# Substitutions in a nanobody against a hookworm BMERB domain protein

The binder covers a helical surface on the BMERB domain-containing protein of Ancylostoma ceylanicum, where arginine and lysine side chains lie among hydrophobic ones. No experiment backs the structures or outcomes here; all are predictions.

Target: MYYFLVMRPADPGSPNMSNNEQVRSNLLERVGIFRDLEEQYNEEIEAQREELARELVGATVDSPPEILDGLRVRLRLIRVLKRIRRLIMFSRFLAQALADNIDP

Starting nanobody (VHH): QVQLQESGGGLVQAGGSLRLSCAASGSTSNIDAMGWYRQAPGKEREFVAGIDDNGFTAYADSVKGRFTISRDNDTVYLQMNSLKPEDTAVYYCAAEDETDYLSNDPFSYWGQGTQVTVSS

This is the structural model for those sequences.
Amino acid sequence: MYYFLVMRPADPGSPNMSNNEQVRSNLLERVGIFRDLEEQYNEEIEAQREELARELVGATVDSPPEILDGLRVRLRLIRVLKRIRRLIMFSRFLAQALADNIDP
Amino acid sequence: QVQLQESGGGLVQAGGSLRLSCAASGSTSNIDAMGWYRQAPGKEREFVAGIDDNGFTAYADSVKGRFTISRDNDTVYLQMNSLKPEDTAVYYCAAEDETDYLSNDPFSYWGQGTQVTVSS
């Protein structure tokens, strides 16, 4: 997760940036970070989904316990990854909305 | 299997209000989020509002303060106030099934859409 909680002031060459403009800029930077995280989670979910599809070939309710337990772990991982991605997506839209509703 | 049925779209003058509804039916016990997207002609589909099973809500910046999402069981609502011509779009209901392991989409199910047209 994004580690910086305090945004830095604008560069010295931006003399007209107000406090609201600085806060807006910081929120938009967080939006970009969330967007990158969403894509990273998209890629990981896709990789896990592809592996699940391969593992399902030939698996049955009578498969060895090691195989069935491995499938259960992967299903739980995919569920967790999708929940985290949705939380990041909702948080990105919240950050964007806050940024766009700050008066200059 | 989950089916989503939108209703409440129509033609309204700028400044007016509409309330969209989306009823989910079928195997709905695993739905852990619902939301609304919209698509204007020639544009990409965009997120409008979402609500999860803990009541956490999110809104696109373009609709904040004007639109309100709420959920009652398997029905989600979008109250749209102070409508603007730029809100003209087809509005889609979406739902996430927490057991959808085979899709990489943010939401598992989509409605057919309801047209909202806001005239000047």

Numbering runs sequentially along each chain, without an antibody scheme. Every substitution is in the binder, and each design is built on and compared with the best design so far.

## A58->M and Y59->K

Q: Are A58->M and Y59->K together expected to increase affinity for the target?

A: No; a decrease is expected. In CDR2, A58 rests against target F90, while Y59 grazes target F93 and A97. The variant has no reliable pose, so neither substitution can be singled out.

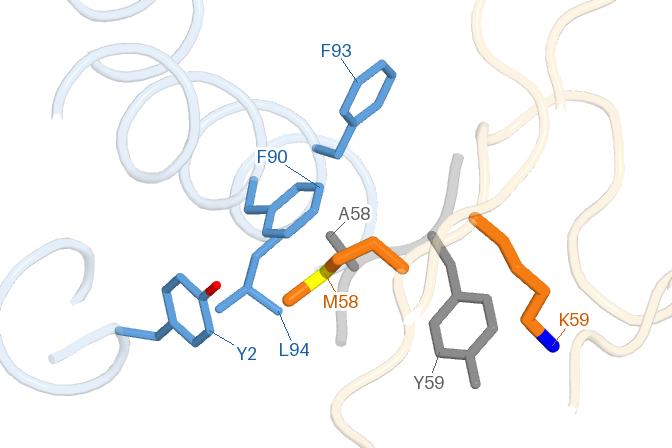
A58->M and Y59->K near target F90, F93 and L94, with old side chains gray, new ones orange and target residues blue. Only one of the repeated predictions is pictured each time, with dashes for its possible hydrogen bonds; some don't hold up in repeat predictions, and the text doesn't count them.

## D32->G

Q: In which direction does D32->G shift predicted affinity?

A: Downward. D32 in CDR1 forms salt bridges with target R83 and R86. Glycine has no side chain to pair with them, which may explain why the complex is no longer modelled with confidence.

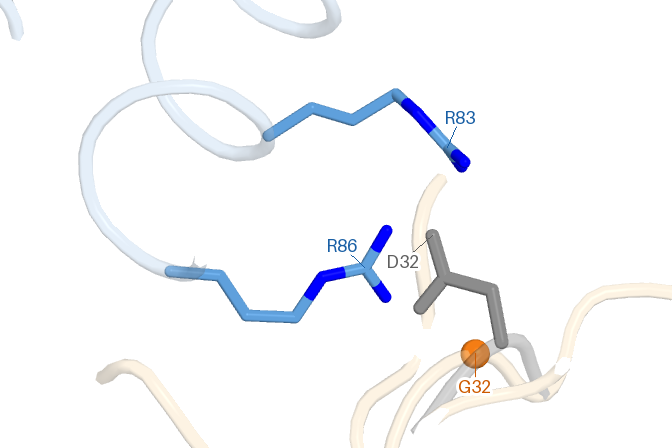
D32->G beside target R83 and R86.

## L102->F

Q: Is the L102->F variant predicted to be a stronger binder?

A: Yes, stronger. L102 in CDR3 hydrogen-bonds to target R49 through its backbone. Phenylalanine keeps that bond and also reaches target L52 and L56, probably burying more hydrophobic surface. This becomes the best design so far.

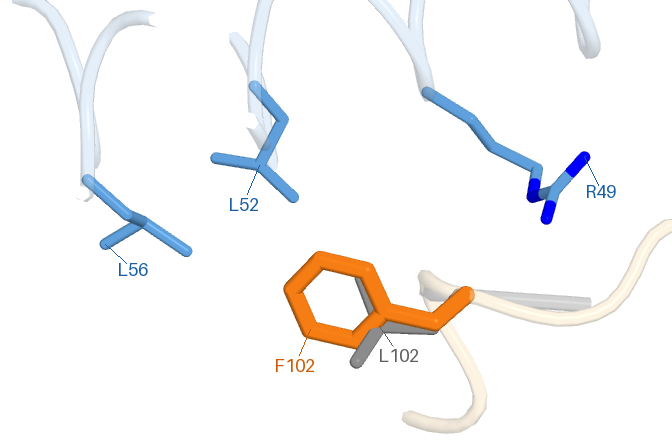
L102->F with target R49, L52 and L56.

## Y101->R

Q: Would Y101->R hurt how this binder sticks to the target?

A: Yes, it's predicted to hurt badly. The ring of Y101 in CDR3 lies against target L75 and I78. With arginine, no dependable pose emerges. A positive charge plausibly suits neither this greasy patch nor the basic residues around it.

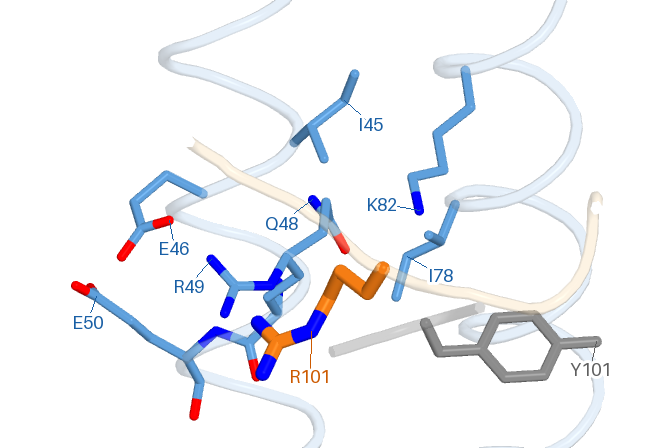
Y101->R laid onto the earlier design's pose, near target R49, I78 and K82.

## Y101->W and D105->Q

Q: Do Y101->W and D105->Q improve complementarity at the interface?

A: No, predicted binding worsens sharply. Y101 touches target L75 and I78, and the backbone of D105, also in CDR3, bonds to target R85. The variant's placement is uncertain. Tryptophan could be too bulky, or losing an acid near a basic surface could be costly; this pair cannot tell us which.

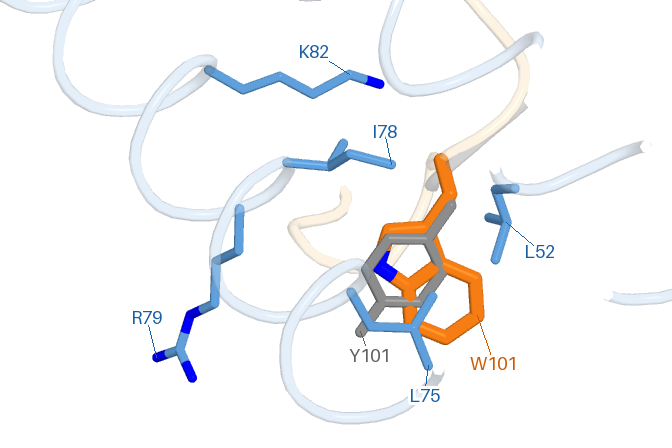
Y101->W among target L52, L75, I78, R79 and K82.

## A58->Q

Q: Would A58->Q tighten or loosen the grip on the target?

A: It likely loosens it greatly. Alanine's methyl group sits against target F90, whereas the glutamine variant finds no convincing pose. This time position 58 changes alone, suggesting little room for a longer side chain.

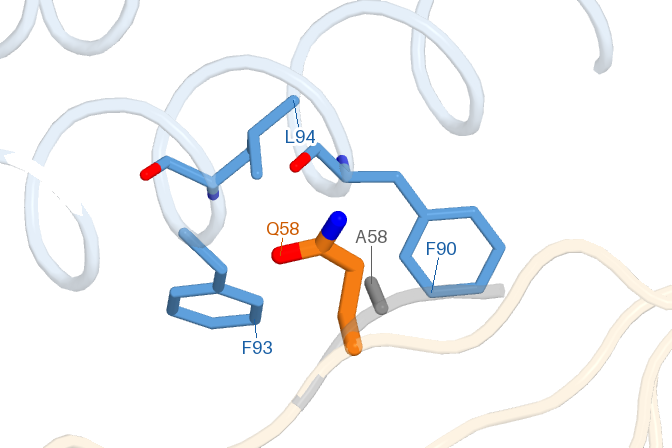
A58->Q facing target F90, F93 and L94.

## D53->G and N104->Y

Q: Are D53->G and N104->Y expected to raise affinity?

A: No; a large decrease is expected. D53 in CDR2 pairs with target R83. N104 in CDR3 touches target I45 and hydrogen-bonds to target R85 and the backbone of target N42. Tyrosine may not fit that polar network, but with both residues changed and no trustworthy pose, the cause stays open.

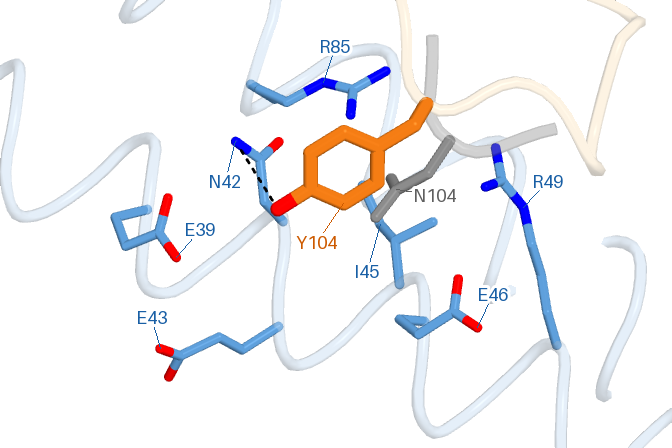
N104->Y near target N42, I45, R49 and R85.

## E98->P

Q: Which way does E98->P move predicted affinity?

A: Upward. In the best design so far, E98 in CDR3 makes a salt bridge with target R79. Proline gives that up and nestles against target R79 and R83.

Contacts shift elsewhere too. Binder D52 gains a salt bridge with target R86, binder T99 meets target R79, and the Y101 backbone bonds to target R49. The links from D53 to target R83 and from the D105 backbone to target R85 disappear. Proline may hold the loop in a better-fitting shape, and it is carried forward.

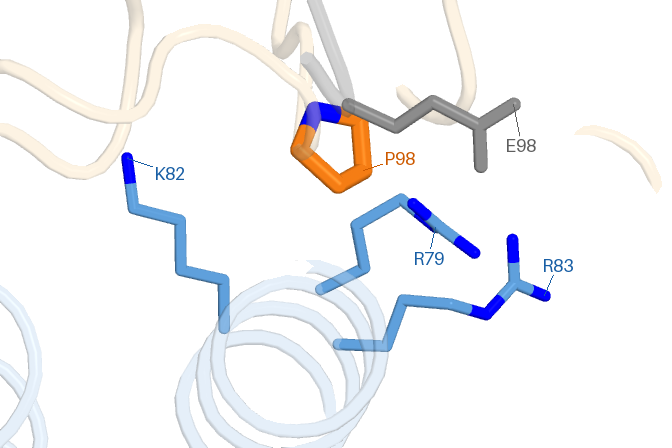
E98->P beside target R79, K82 and R83.

## F107->E

Q: Is the F107->E variant modelled as a stronger binder?

A: Yes, stronger. F107 in CDR3 only brushes target M89, while glutamate forms a salt bridge with target R86. The backbone of binder P106 also bonds to that arginine, although D52 lets go of it and P98 leaves target R83. Trading an underused ring for a complementary charge seems to pay, and the substitution stays.

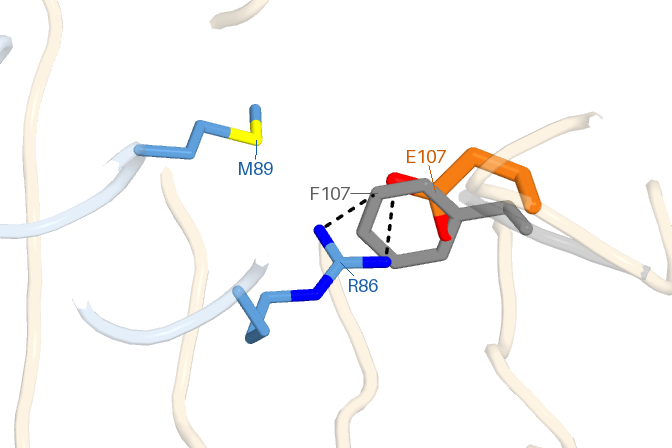
F107->E with target R86 and M89.

## Y101->E and S103->D

Q: Would Y101->E and S103->D hurt binding?

A: Yes, they're predicted to hurt severely. By now Y101 lies against target L52, L75, I78 and R79, and hydrogen-bonds to target R49 and R79. The backbone of S103 in CDR3 bonds to target K82. The variant cannot be placed reliably. Added acids may not compensate for the lost ring, though the individual effects are unresolved.

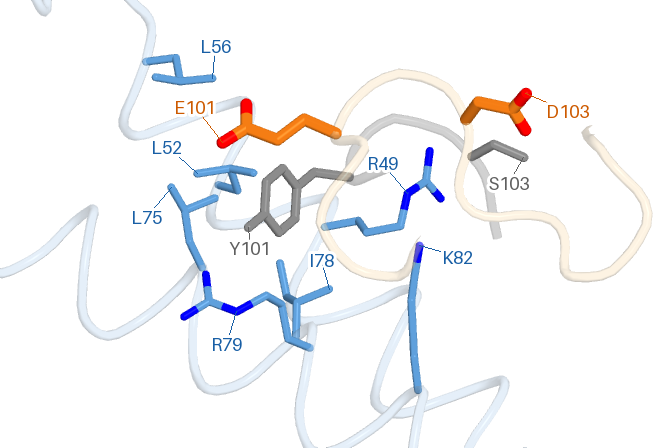
Y101->E and S103->D laid onto the earlier design's pose, near target R49, L52, L75, I78, R79 and K82.

## E96->T

Q: Does E96->T improve complementarity with the target?

A: No, computed binding becomes much worse. Binder E96 in CDR3 lies along target R86 and forms a salt bridge with it. Threonine is shorter and neutral, and the pose becomes uncertain, suggesting that this charge pair matters.

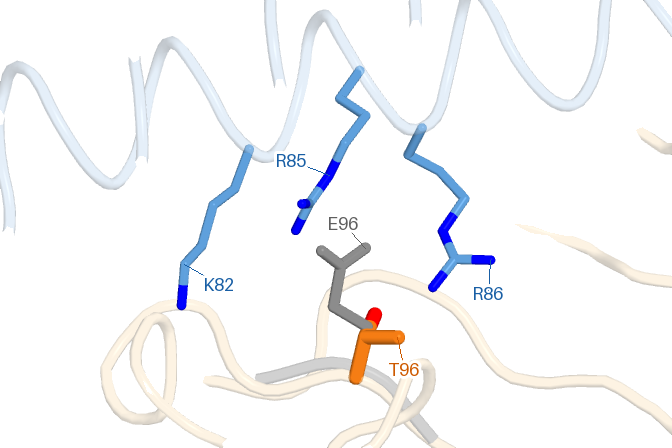
E96->T laid onto the earlier design's pose, near target K82, R85 and R86.

## P98->T

Q: Would P98->T tighten or loosen the grip?

A: It is predicted to loosen it considerably. P98 touches target R79 and K82. Threonine keeps only the K82 contact, and binder Y101 loses its hydrogen bond to target R79. Since proline outperforms both glutamate and threonine, its constrained backbone may help position the loop.

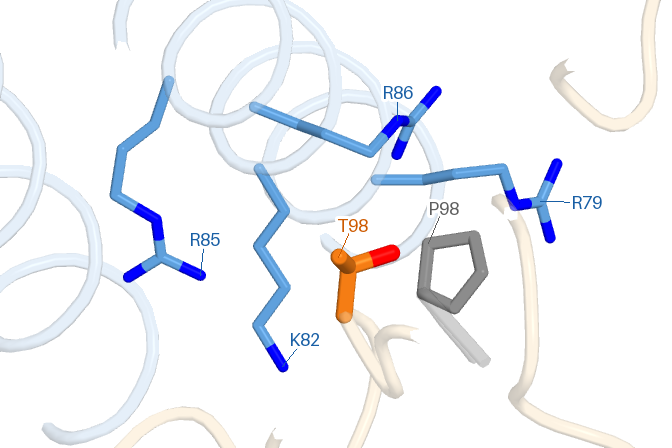
P98->T with target R79, K82, R85 and R86.

## N54->D and Y59->V

Q: Are N54->D and Y59->V expected to increase affinity?

A: No; a steep decrease is expected. Both sit in CDR2, where N54 has no lasting target contact and Y59 just skims target F93 and A97. The variant lacks a credible pose, and these sparse contacts do not explain why.

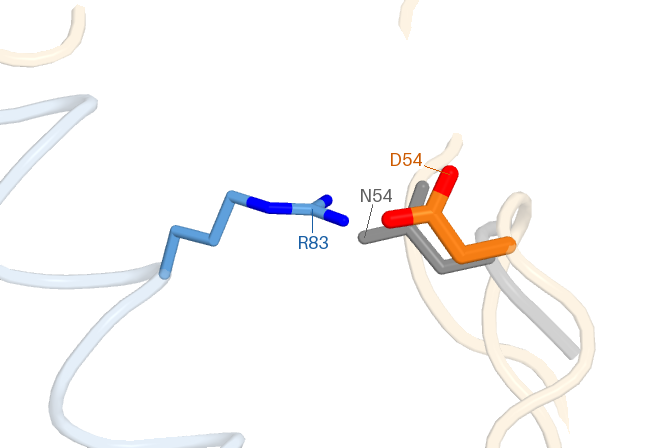
N54->D laid onto the earlier design's pose, near target R83.

## D53->I and P106->Y

Q: In which direction do D53->I and P106->Y shift affinity?

A: Upward; affinity likely rises. D53 now scarcely reaches target R83, and isoleucine makes no consistent contact. In CDR3, tyrosine keeps the backbone bond that P106 makes to target R86, lies against target R85, R86 and M89, and hydrogen-bonds to target E38. The D105 backbone regains target R85, while N104 loses touch with target R49.

The new contacts point toward tyrosine, but neither substitution is tested alone. Both are carried forward.

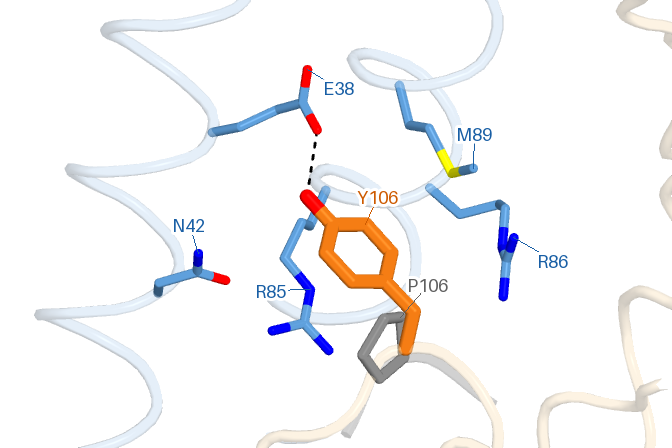
P106->Y among target E38, N42, R85, R86 and M89.

## A58->Y

Q: Is the A58->Y variant predicted to bind more strongly?

A: No, it comes out far weaker. Tyrosine touches target F90 as alanine does, but binder F47 loses target M89, and binder F56 loses target L87 and F90. The larger ring seems to pry its neighbors away, consistent with the methionine and glutamine designs.

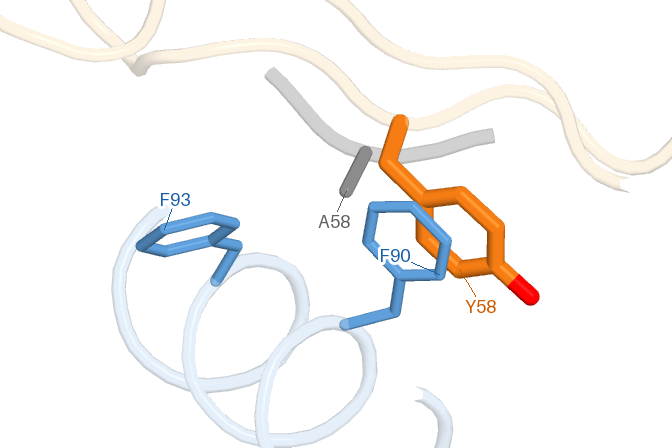
A58->Y against target F90 and F93.

## D32->E

Q: Would D32->E hurt how the binder sticks?

A: No, likely no real effect. Either acid forms a salt bridge with target R83, while binder D52 replaces binder F56 in touching target F90. Set beside the glycine result, this suggests that charge matters more than length here. D32 stays.

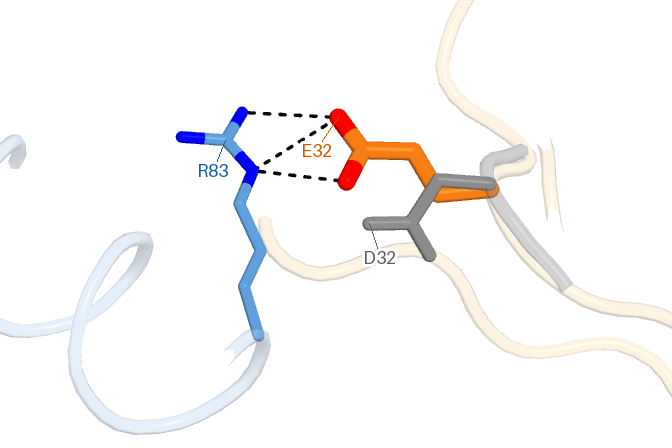
D32->E beside target R83.

## A33->W

Q: Does A33->W improve complementarity at the interface?

A: No, predicted binding worsens greatly. A33 in CDR1 rests on target R86. Tryptophan keeps that contact and adds target F90, but binder F47 loses F90 and binder F56 loses target L87. The added bulk appears to disrupt existing packing.

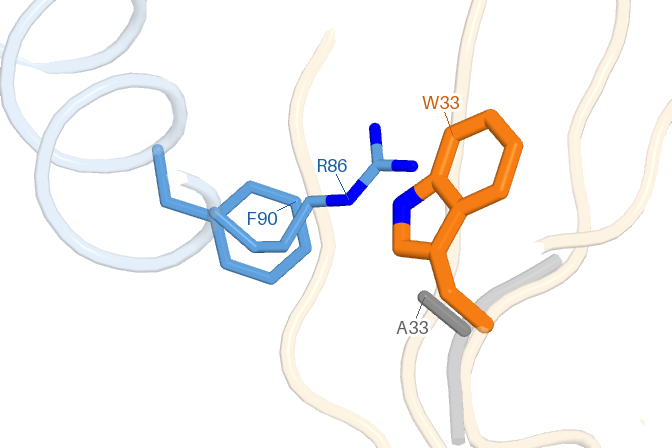
A33->W with target R86 and F90.

## The resulting design

The best design overall carries D53->I, E98->P, L102->F, P106->Y and F107->E. It is predicted to bind far better than the starting nanobody, with a confidently modelled interface.

Final sequence: QVQLQESGGGLVQAGGSLRLSCAASGSTSNIDAMGWYRQAPGKEREFVAGIDINGFTAYADSVKGRFTISRDNDTVYLQMNSLKPEDTAVYYCAAEDPTDYFSNDYESYWGQGTQVTVSS

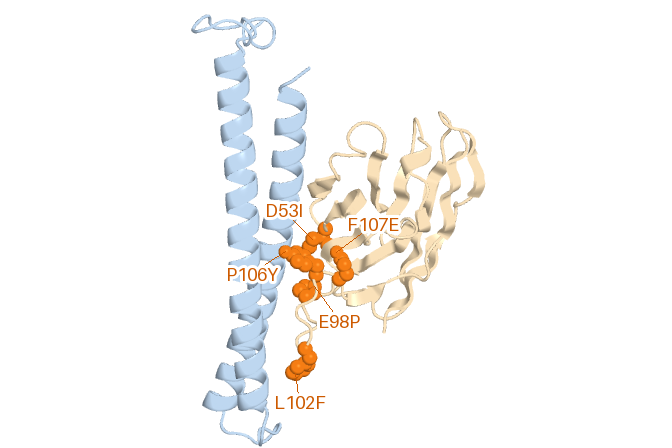
The whole final complex, with the target pale blue, the binder pale orange and side chains that differ from the start as orange spheres.

## What this target wants

The predictions favor a CDR3 that combines aromatic packing with well-placed charge. Binder Y101 and F102 cover the hydrophobic patch of target L52, L56, L75 and I78, with proline preferred at binder position 98. Binder Y106, introduced alongside I53, lies across target R85, R86 and M89. Binder N104 and the loop's backbone supply hydrogen bonds around target N42, R49, K82 and R85.

Acids are favored where they meet an arginine directly: aspartate or glutamate at binder position 32 for target R83, and glutamates at binder positions 96 and 107 for target R86. Around target F90, the models favor small alanines at binder positions 33 and 58, which appear to let framework F47 and CDR2 F56 lie close.

The predictions argue against enlarging those alanines, removing the acids at 32 or 96, or swapping the Y101 ring for a charged side chain. They also warn against judging a substitution by its own contacts alone, since a new contact can cost its neighbors theirs.